Q: An arginine stands among the strands of this target, sharing a surface with a leucine and a tyrosine. The protein is an Arm DNA-binding domain-containing protein from Bacteroidales, and its partner is a 76-residue minibinder.

The target sequence is: MKNEKSTFSVLFYLKKDKMKKNGLVPIHARITINGKQTQFNTKLEVFETNWKSGRAIGKSMEIQRLNSMLDDIKANIRSHFHNQLMRDSYVTPESVKNALLGKEEEANTRALKKFPCSFLKN

The starting binder is: SPDEGLDIDEQIFNALERGDVAELRRLKRKYMAKGKTFKEFVDMVEAYVAQDEEGLLVAAAEYLKELLAEYAELQQ

The predicted pose of the binder on its target:
Amino acid sequence: MKNEKSTFSVLFYLKKDKMKKNGLVPIHARITINGKQTQFNTKLEVFETNWKSGRAIGKSMEIQRLNSMLDDIKANIRSHFHNQLMRDSYVTPESVKNALLGKEEEANTRALKKFPCSFLKN
Amino acid sequence: SPDEGLDIDEQIFNALERGDVAELRRLKRKYMAKGKTFKEFVDMVEAYVAQDEEGLLVAAAEYLKELLAEYAELQQ
Repeated sequence: MKNEKSTFSVLFYLKKDKMKKNGLVPIHARITINGKQTQFNTKLEVFETNWKSGRAIGKSMEIQRLNSMLDDIKANIRSHFHNQLMRDSYVTPESVKNALLGKEEEANTRALKKFPCSFLKN
Repeated sequence: SPDEGLDIDEQIFNALERGDVAELRRLKRKYMAKGKTFKEFVDMVEAYVAQDEEGLLVAAAEYLKELLAEYAELQQ
């Protein structure tokens, strides 16, 4: 009964063992679906003193922008979860993560439009 | 059985997901034995419970109340 009620969650947390020399700590996301989990590096960073309970803390614009980016990531994860559940009646943490990361690859592809691969091939 | 091959953080998150308070108490001791603070442990639990938007993790939420009460006593 309890497992059915804990079918989807997202947590942001610091990977403190990966703190950089300048003191910034990578932020990771954990996706939990039906008791299974995966995680990934958000590519966002924060000082440990500016972090509490899954959120950045502080008054600066950088802190508010960081939280906005975290909110966007969570919304995208939730959208992929919902879409996959509706289409397939089956969803895993990995399938949601892969869909999210494919979207990041699309952004990288747009950045590469300056040098189209077909133009550079002989 | 415990998730023995995982980072301590992931073991705590899994125990919260299951509502396994006995395991959470054992993991608290292990976490602090590694040099982490009680505040850091409370912050992890609070973060996880705060993301339970439907309030389905009842045992984890009750454990958080216990931790917050204990932390408040230590601040006096």

What kind of evidence is there about the pair?

A: Every structure and every effect on binding described here is computed, not measured. Each round mutates the best design so far, beginning with a binder that the predictions cannot place reliably on the target.

Q: What does Glu17Trp do, in the binder's first helix?

A: Predicted affinity is lower. Neither the glutamate nor the tryptophan version settles into a dependable pose, so contacts cannot explain the difference. The starting design stays.

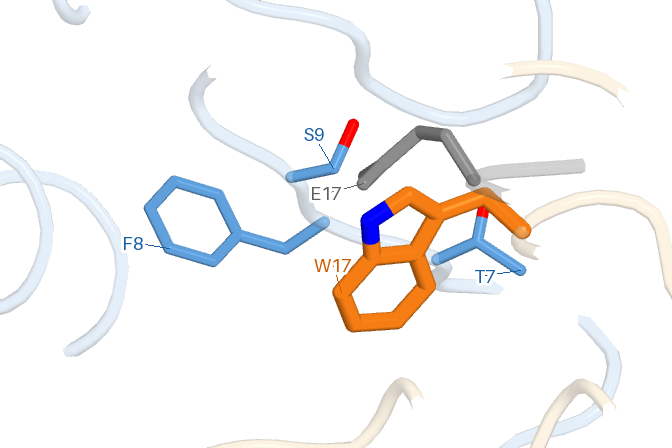
Glu17Trp near target Thr7, Phe8 and Ser9, with the old binder laid onto the new pose, the old side chain gray, the new one orange and target residues blue. Each close-up shows one of several predicted models, with close polar atoms joined by dashes; the description keeps to bonds found in a majority of the models.

Q: And Glu40Asp, in the third helix?

A: The predicted effect is strongly positive, and this becomes the best design so far. The binder now has a well-defined pose, in which Asp40 forms a salt bridge with target Lys16 while lying close to the like-charged target Glu48. Aspartate is one methylene shorter than glutamate, and may hold its charge at a better spot between the two.

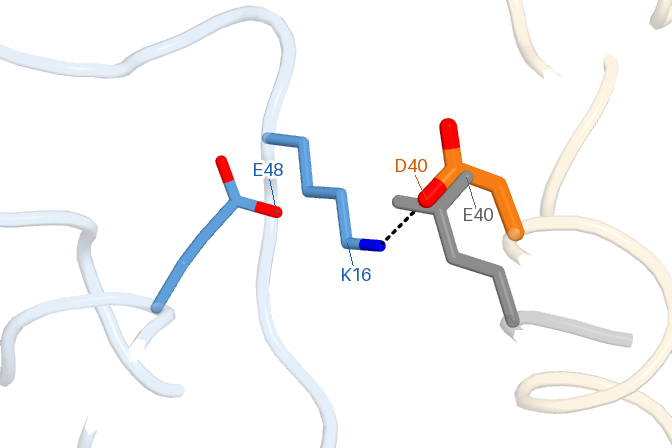
Glu40Asp with target Lys16 and Glu48.

Q: How does Phe13Met fare in the first helix?

A: It lowers predicted affinity, so phenylalanine stays. Both side chains rest against target Leu11, Tyr13 and Arg30, but with methionine the binder's Glu10 loses its salt bridge to Arg30. A flat, rigid ring may organize this patch better than a flexible chain.

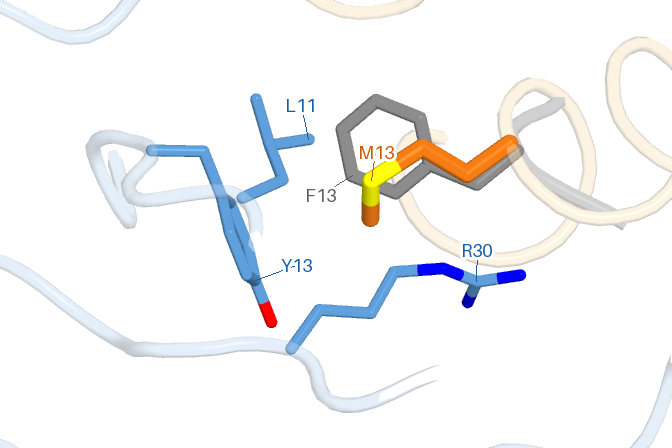
Phe13Met with target Leu11, Tyr13 and Arg30.

Q: What about Gln51Asp, in the third helix?

A: Predicted affinity is much lower, and the mutation is dropped. Gln51 hydrogen-bonds to target Ser9 and lies against target Leu11, whereas the aspartate variant has no reliable pose. A short, charged side chain probably lacks the reach and is a poor neighbor for leucine.

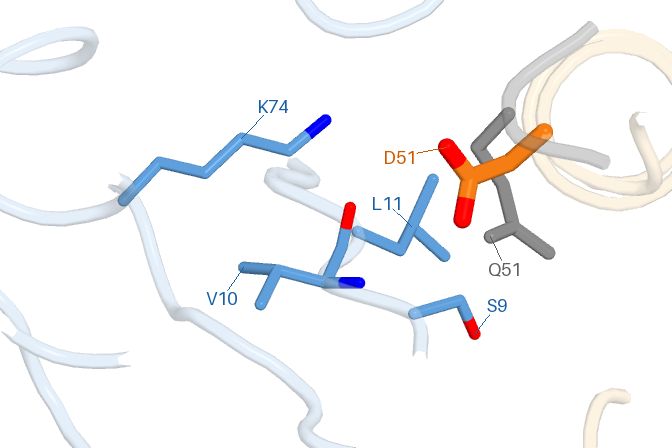
Gln51Asp with target Ser9, Val10, Leu11 and Lys74.

Q: What happens with Ala47Ile, a turn earlier in that helix?

A: The predicted effect is negative, and alanine is kept. Either residue sits against target Ser53, but the isoleucine variant loses two salt bridges, from binder Lys36 to target Asp17 and from binder Asp40 to target Lys16. Asp40 also moves out of range of target Glu48. The branched side chain may be nudging the helix away.

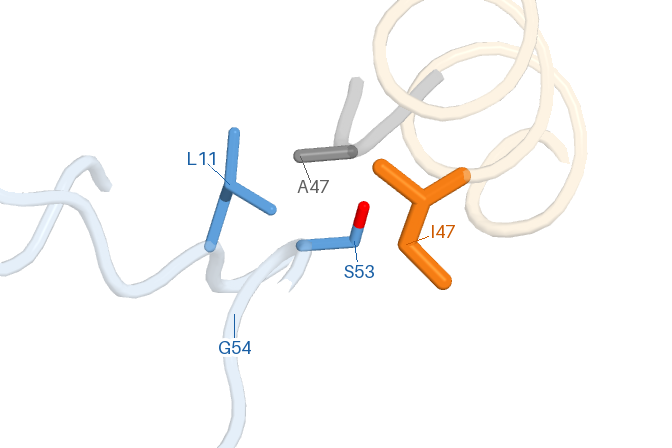
Ala47Ile with target Leu11, Ser53 and Gly54.

Q: And Lys36Tyr, in the loop before the third helix?

A: Predicted affinity is higher, so Tyr36 joins Asp40 in the best design so far. The lysine's salt bridge with target Asp17 gives way to tyrosine packing against target Lys16, and binder Asp9 gains a salt bridge with target Lys15. An aromatic ring can cover the hydrocarbon stretch of a lysine, and that plus the new ion pair seems to outweigh the loss.

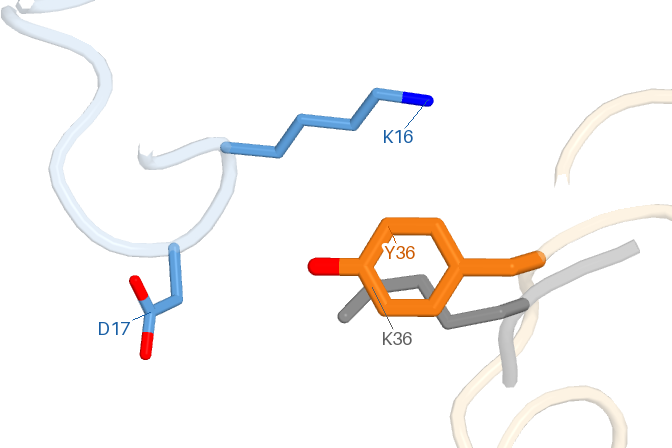
Lys36Tyr with target Lys16 and Asp17.

Q: What comes of Leu57Tyr, in the loop after that helix?

A: A large negative effect is predicted, and leucine stays. Leu57 has no lasting contact with the target, and tyrosine only grazes target Ser9 and Thr32. Binder Glu17 gains a salt bridge with target Arg30, but binder Tyr48 loses its packing against target Leu11 and Arg30 and its hydrogen bond to the arginine. The new ring may disturb the fit while adding little.

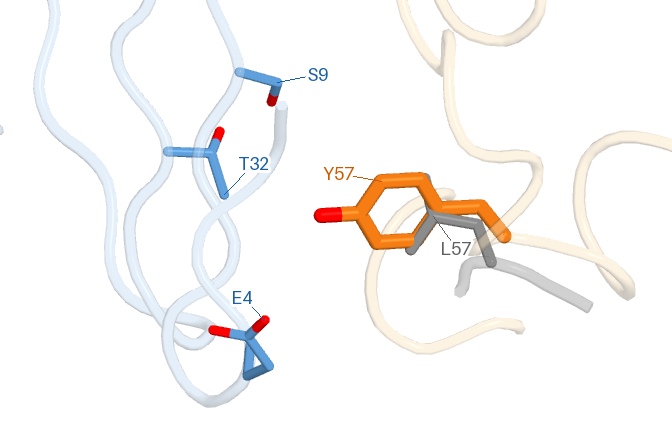
Leu57Tyr with target Glu4, Ser9 and Thr32.

Q: How does Tyr48Ala turn out, in the third helix?

A: The predicted effect is positive, and Ala48 is carried forward. The tyrosine lies against target Leu11 and Arg30 and hydrogen-bonds to the latter, while alanine just brushes Leu11. However, binder Glu17 trades its contact with target Gly35 for a salt bridge to Arg30 and a hydrogen bond to target Thr32. Removing the ring may let the first helix engage the arginine more fully.

Elsewhere the changes are mixed. Binder Lys39 is no longer near the like-charged target Lys52, but binder Asp9 approaches target Asp17, and binder Gln51 loses its hydrogen bond to target Ser9.

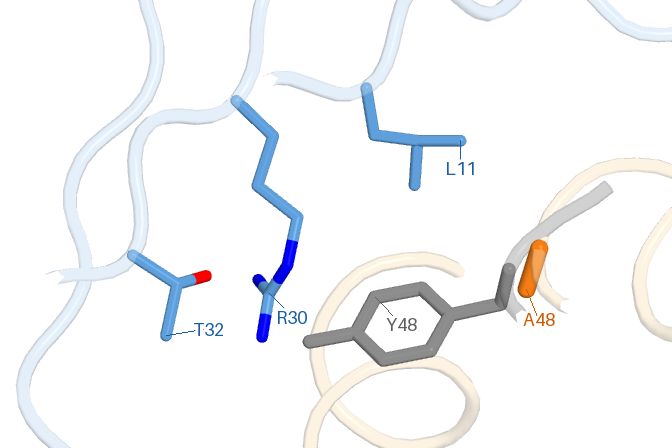
Tyr48Ala with target Leu11, Arg30 and Thr32.

Q: What does Asn14Glu do in the first helix?

A: Predicted affinity is far lower, so asparagine remains. Its amide hydrogen-bonds to target Arg30 and Gln37, both of which glutamate hardly contacts, and binder Asp9 stops packing against target Lys15. Hydrogen-bond geometry appears to matter more here than an opposite charge near the arginine.

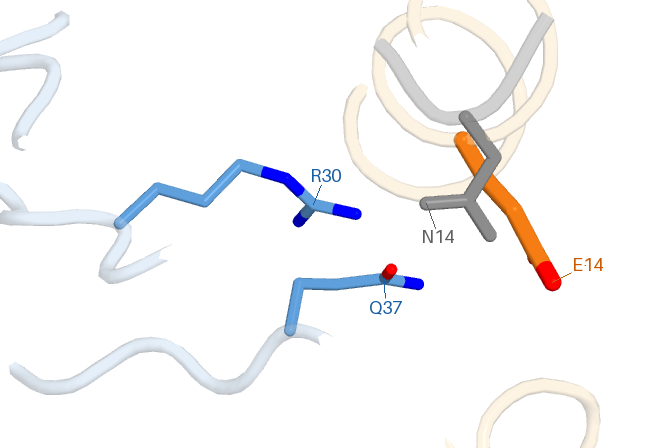
Asn14Glu with target Arg30 and Gln37.

Q: And Phe13Glu, next door?

A: This round has a strongly negative predicted effect, and Phe13 is retained. Without the ring lying across target Leu11, Tyr13 and Arg30, the binder cannot be placed with confidence. Together with the methionine result, this suggests that the patch needs a nonpolar partner, preferably an aromatic one.

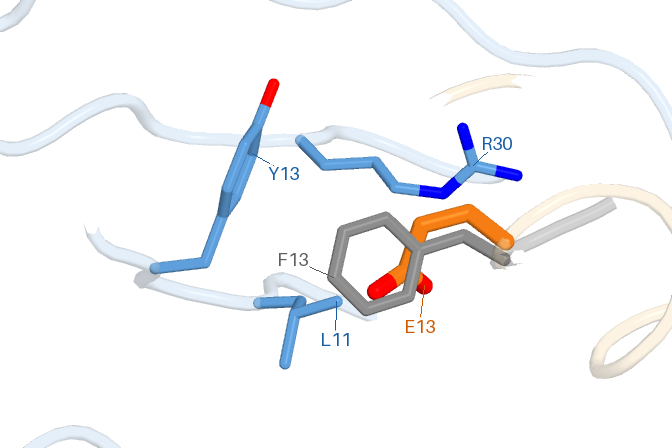
Phe13Glu laid onto the earlier design's pose, with target Leu11, Tyr13 and Arg30.

Q: What about Ala50Asn, in the third helix?

A: Predicted affinity is essentially unchanged, so alanine stays. Asparagine turns a glancing contact with target Ser53 into a hydrogen bond. That bond may only repay the cost of taking both polar groups away from water.

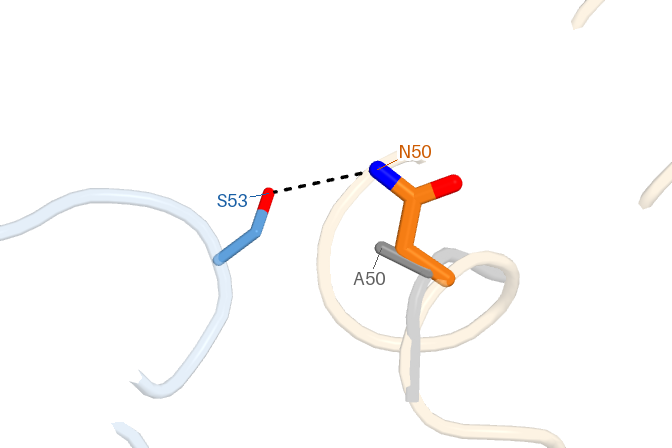
Ala50Asn with target Ser53.

Q: How does Asp7Tyr fare, in the loop before the first helix?

A: It gives much lower predicted affinity and is set aside. Asp7 forms a salt bridge with target Lys15, despite the nearby target Asp17, while tyrosine finds no consistent partner. Binder Asp9 also loses its packing against Lys15, and a new contact between binder Gln51 and target Phe12 does not compensate. The acid probably helps anchor this end of the binder.

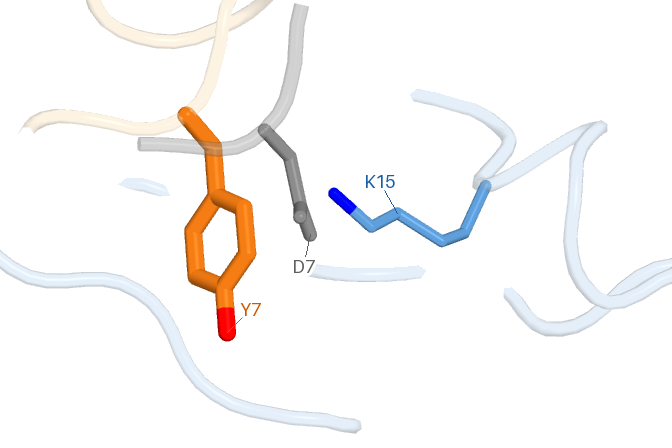
Asp7Tyr with target Lys15.

Q: What follows from Glu17Asn, in the first helix?

A: The predicted effect is about neutral, and glutamate is kept. Glu17 makes a salt bridge with target Arg30, and both hydrogen-bonds to and leans on target Thr32. Asparagine offers just a hydrogen bond to Arg30, so a polar link to the arginine seems sufficient here, even without a charge.

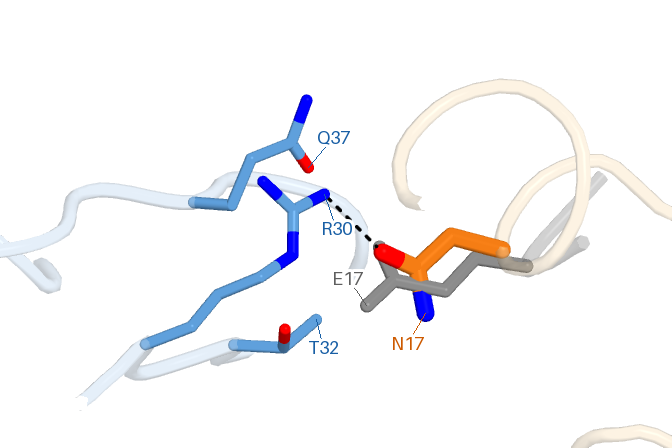
Glu17Asn with target Arg30, Thr32 and Gln37.

Q: And Gln51Ser, in the third helix?

A: Predicted affinity comes out lower, so Gln51 stays. In the best design so far it touches target Leu11 and Ser53 and hydrogen-bonds to the backbone of target Phe12. Serine keeps only the Leu11 contact. Binder Glu46 picks up contacts with Ser53, and binder Asp9 meets target Tyr13 and leaves target Asp17, but these shifts fall short. As with aspartate at this position, the side chain is probably too short.

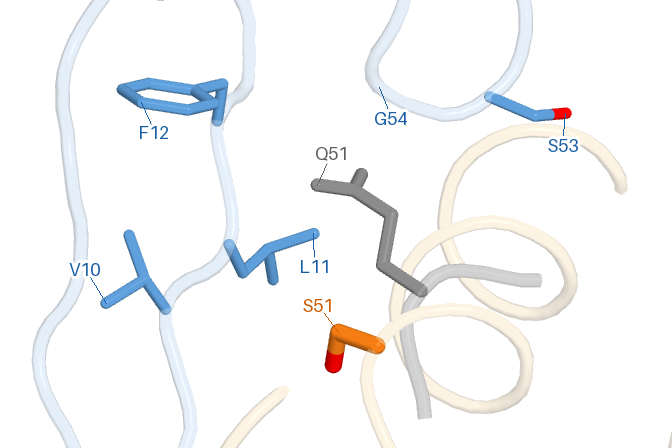
Gln51Ser with target Val10, Leu11, Phe12, Ser53 and Gly54.

Q: What does Asp9Met do, early in the first helix?

A: The predicted effect is large and negative, and the mutation is discarded. Asp9 lies against target Lys15 and forms a salt bridge with it, although target Asp17 is close. With methionine, no dependable pose remains. The attraction to Lys15 apparently outweighs the neighboring repulsion.

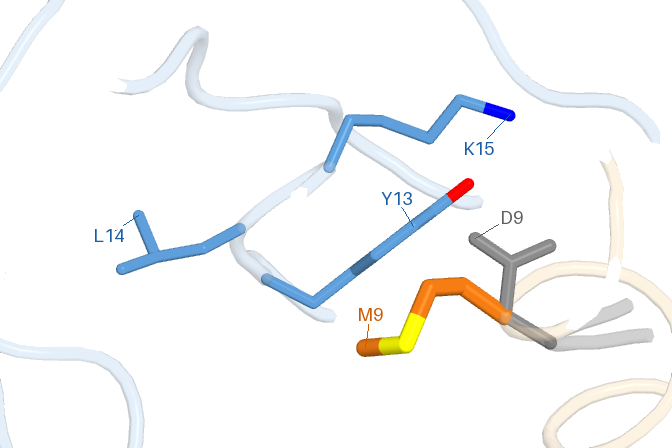
Asp9Met with target Tyr13, Leu14 and Lys15.

Q: What about Glu54Arg, in the loop after the third helix?

A: Predicted affinity hardly moves, and Glu54 remains. Glutamate skims target Phe8, arginine skims target Ser6, and binder Leu56 loses its contact with target Thr7. Tolerance of a full charge reversal suggests a position at the fringe of the interface.

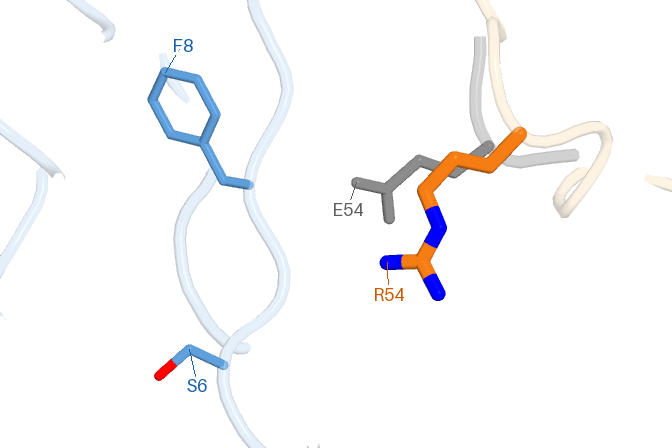
Glu54Arg with target Ser6 and Phe8.

Q: How does Asp40Gln turn out, in the third helix?

A: Much lower affinity is predicted, so aspartate stays. The neutral amide cannot reproduce the salt bridge with target Lys16, and the binder's placement becomes uncertain. Any relief from the repulsion with target Glu48 seems too small to make up for that.

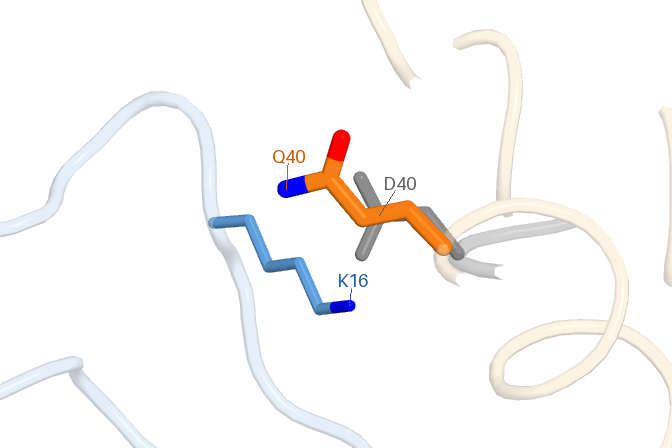
Asp40Gln laid onto the earlier design's pose, with target Lys16.

Q: And Asp40Tyr?

A: Its predicted effect is also strongly negative, and it is not kept. The charge that pairs with target Lys16 is gone, and so is any reliable pose. Since glutamate, glutamine and tyrosine all fare far worse than aspartate, this position seems to need both a negative charge and a short reach.

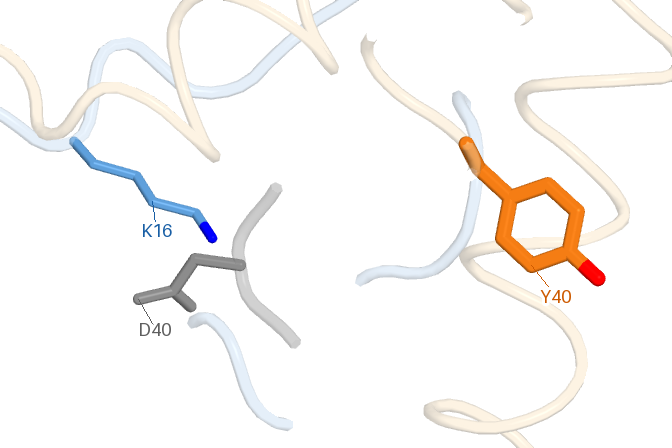
Asp40Tyr laid onto the earlier design's pose, with target Lys16.

Q: What happens with Ala47Pro, in the same helix?

A: Predicted affinity is far lower, and alanine stays. Proline still rests against target Ser53, and binder Glu46 gains a hydrogen bond to that serine while binder Gln51 loses contact with it. These small shifts do not explain so large a drop. Proline lacks the backbone hydrogen that a helix relies on, so distortion is a plausible cause.

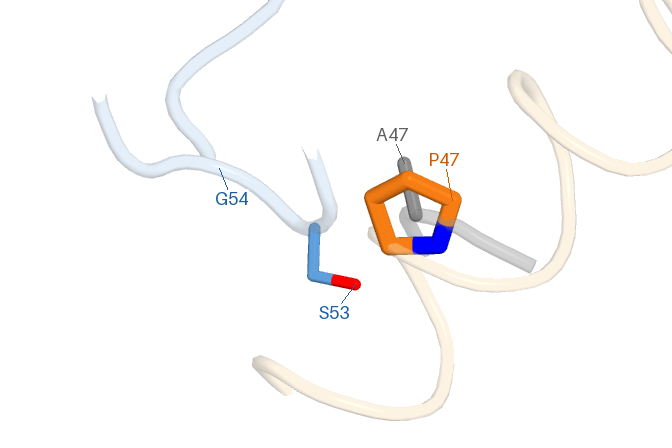
Ala47Pro with target Ser53 and Gly54.

Q: Which design comes out best overall?

A: The one carrying Glu40Asp, Lys36Tyr and Tyr48Ala. Its predicted affinity is much higher than that of the starting binder, and its interface is modelled with confidence.

Its sequence is: SPDEGLDIDEQIFNALERGDVAELRRLKRKYMAKGYTFKDFVDMVEAAVAQDEEGLLVAAAEYLKELLAEYAELQQ

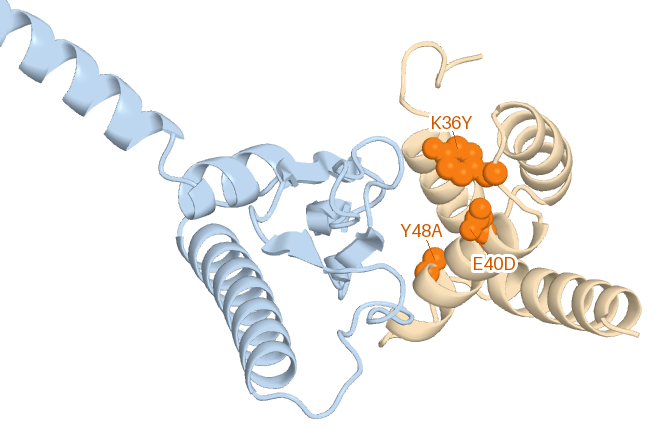
The whole final complex, with the target pale blue, the binder pale orange and the side chains that differ from the start as orange spheres.

Q: So what does this target want from a binder?

A: The predictions favor an aromatic center surrounded by well-placed acids and amides. Binder Phe13 covers target Leu11, Tyr13 and Arg30, while binder Glu10, Asn14 and Glu17 make polar links to that arginine. Position 14 prefers its amide to glutamate, whereas position 17 accepts glutamate or asparagine. Binder Gln51 supplies a long amide that reaches the target backbone.

Around this center, binder Asp7 and Asp9 pair with target Lys15, and binder Asp40 pairs with target Lys16, with binder Tyr36 lying alongside. The modelled interface also joins binder Glu46 to target Lys52, binder Glu53 to target Lys74 and Arg78, and binder Leu56 to target Thr7, though no mutation tests those three positions directly.

The predictions also favor alanine at binder positions 47 and 48. They argue against isoleucine or proline at 47, tyrosine at 57, a charge at 13, a shorter side chain at 51, and giving up any of the three aspartates that face the target's lysines.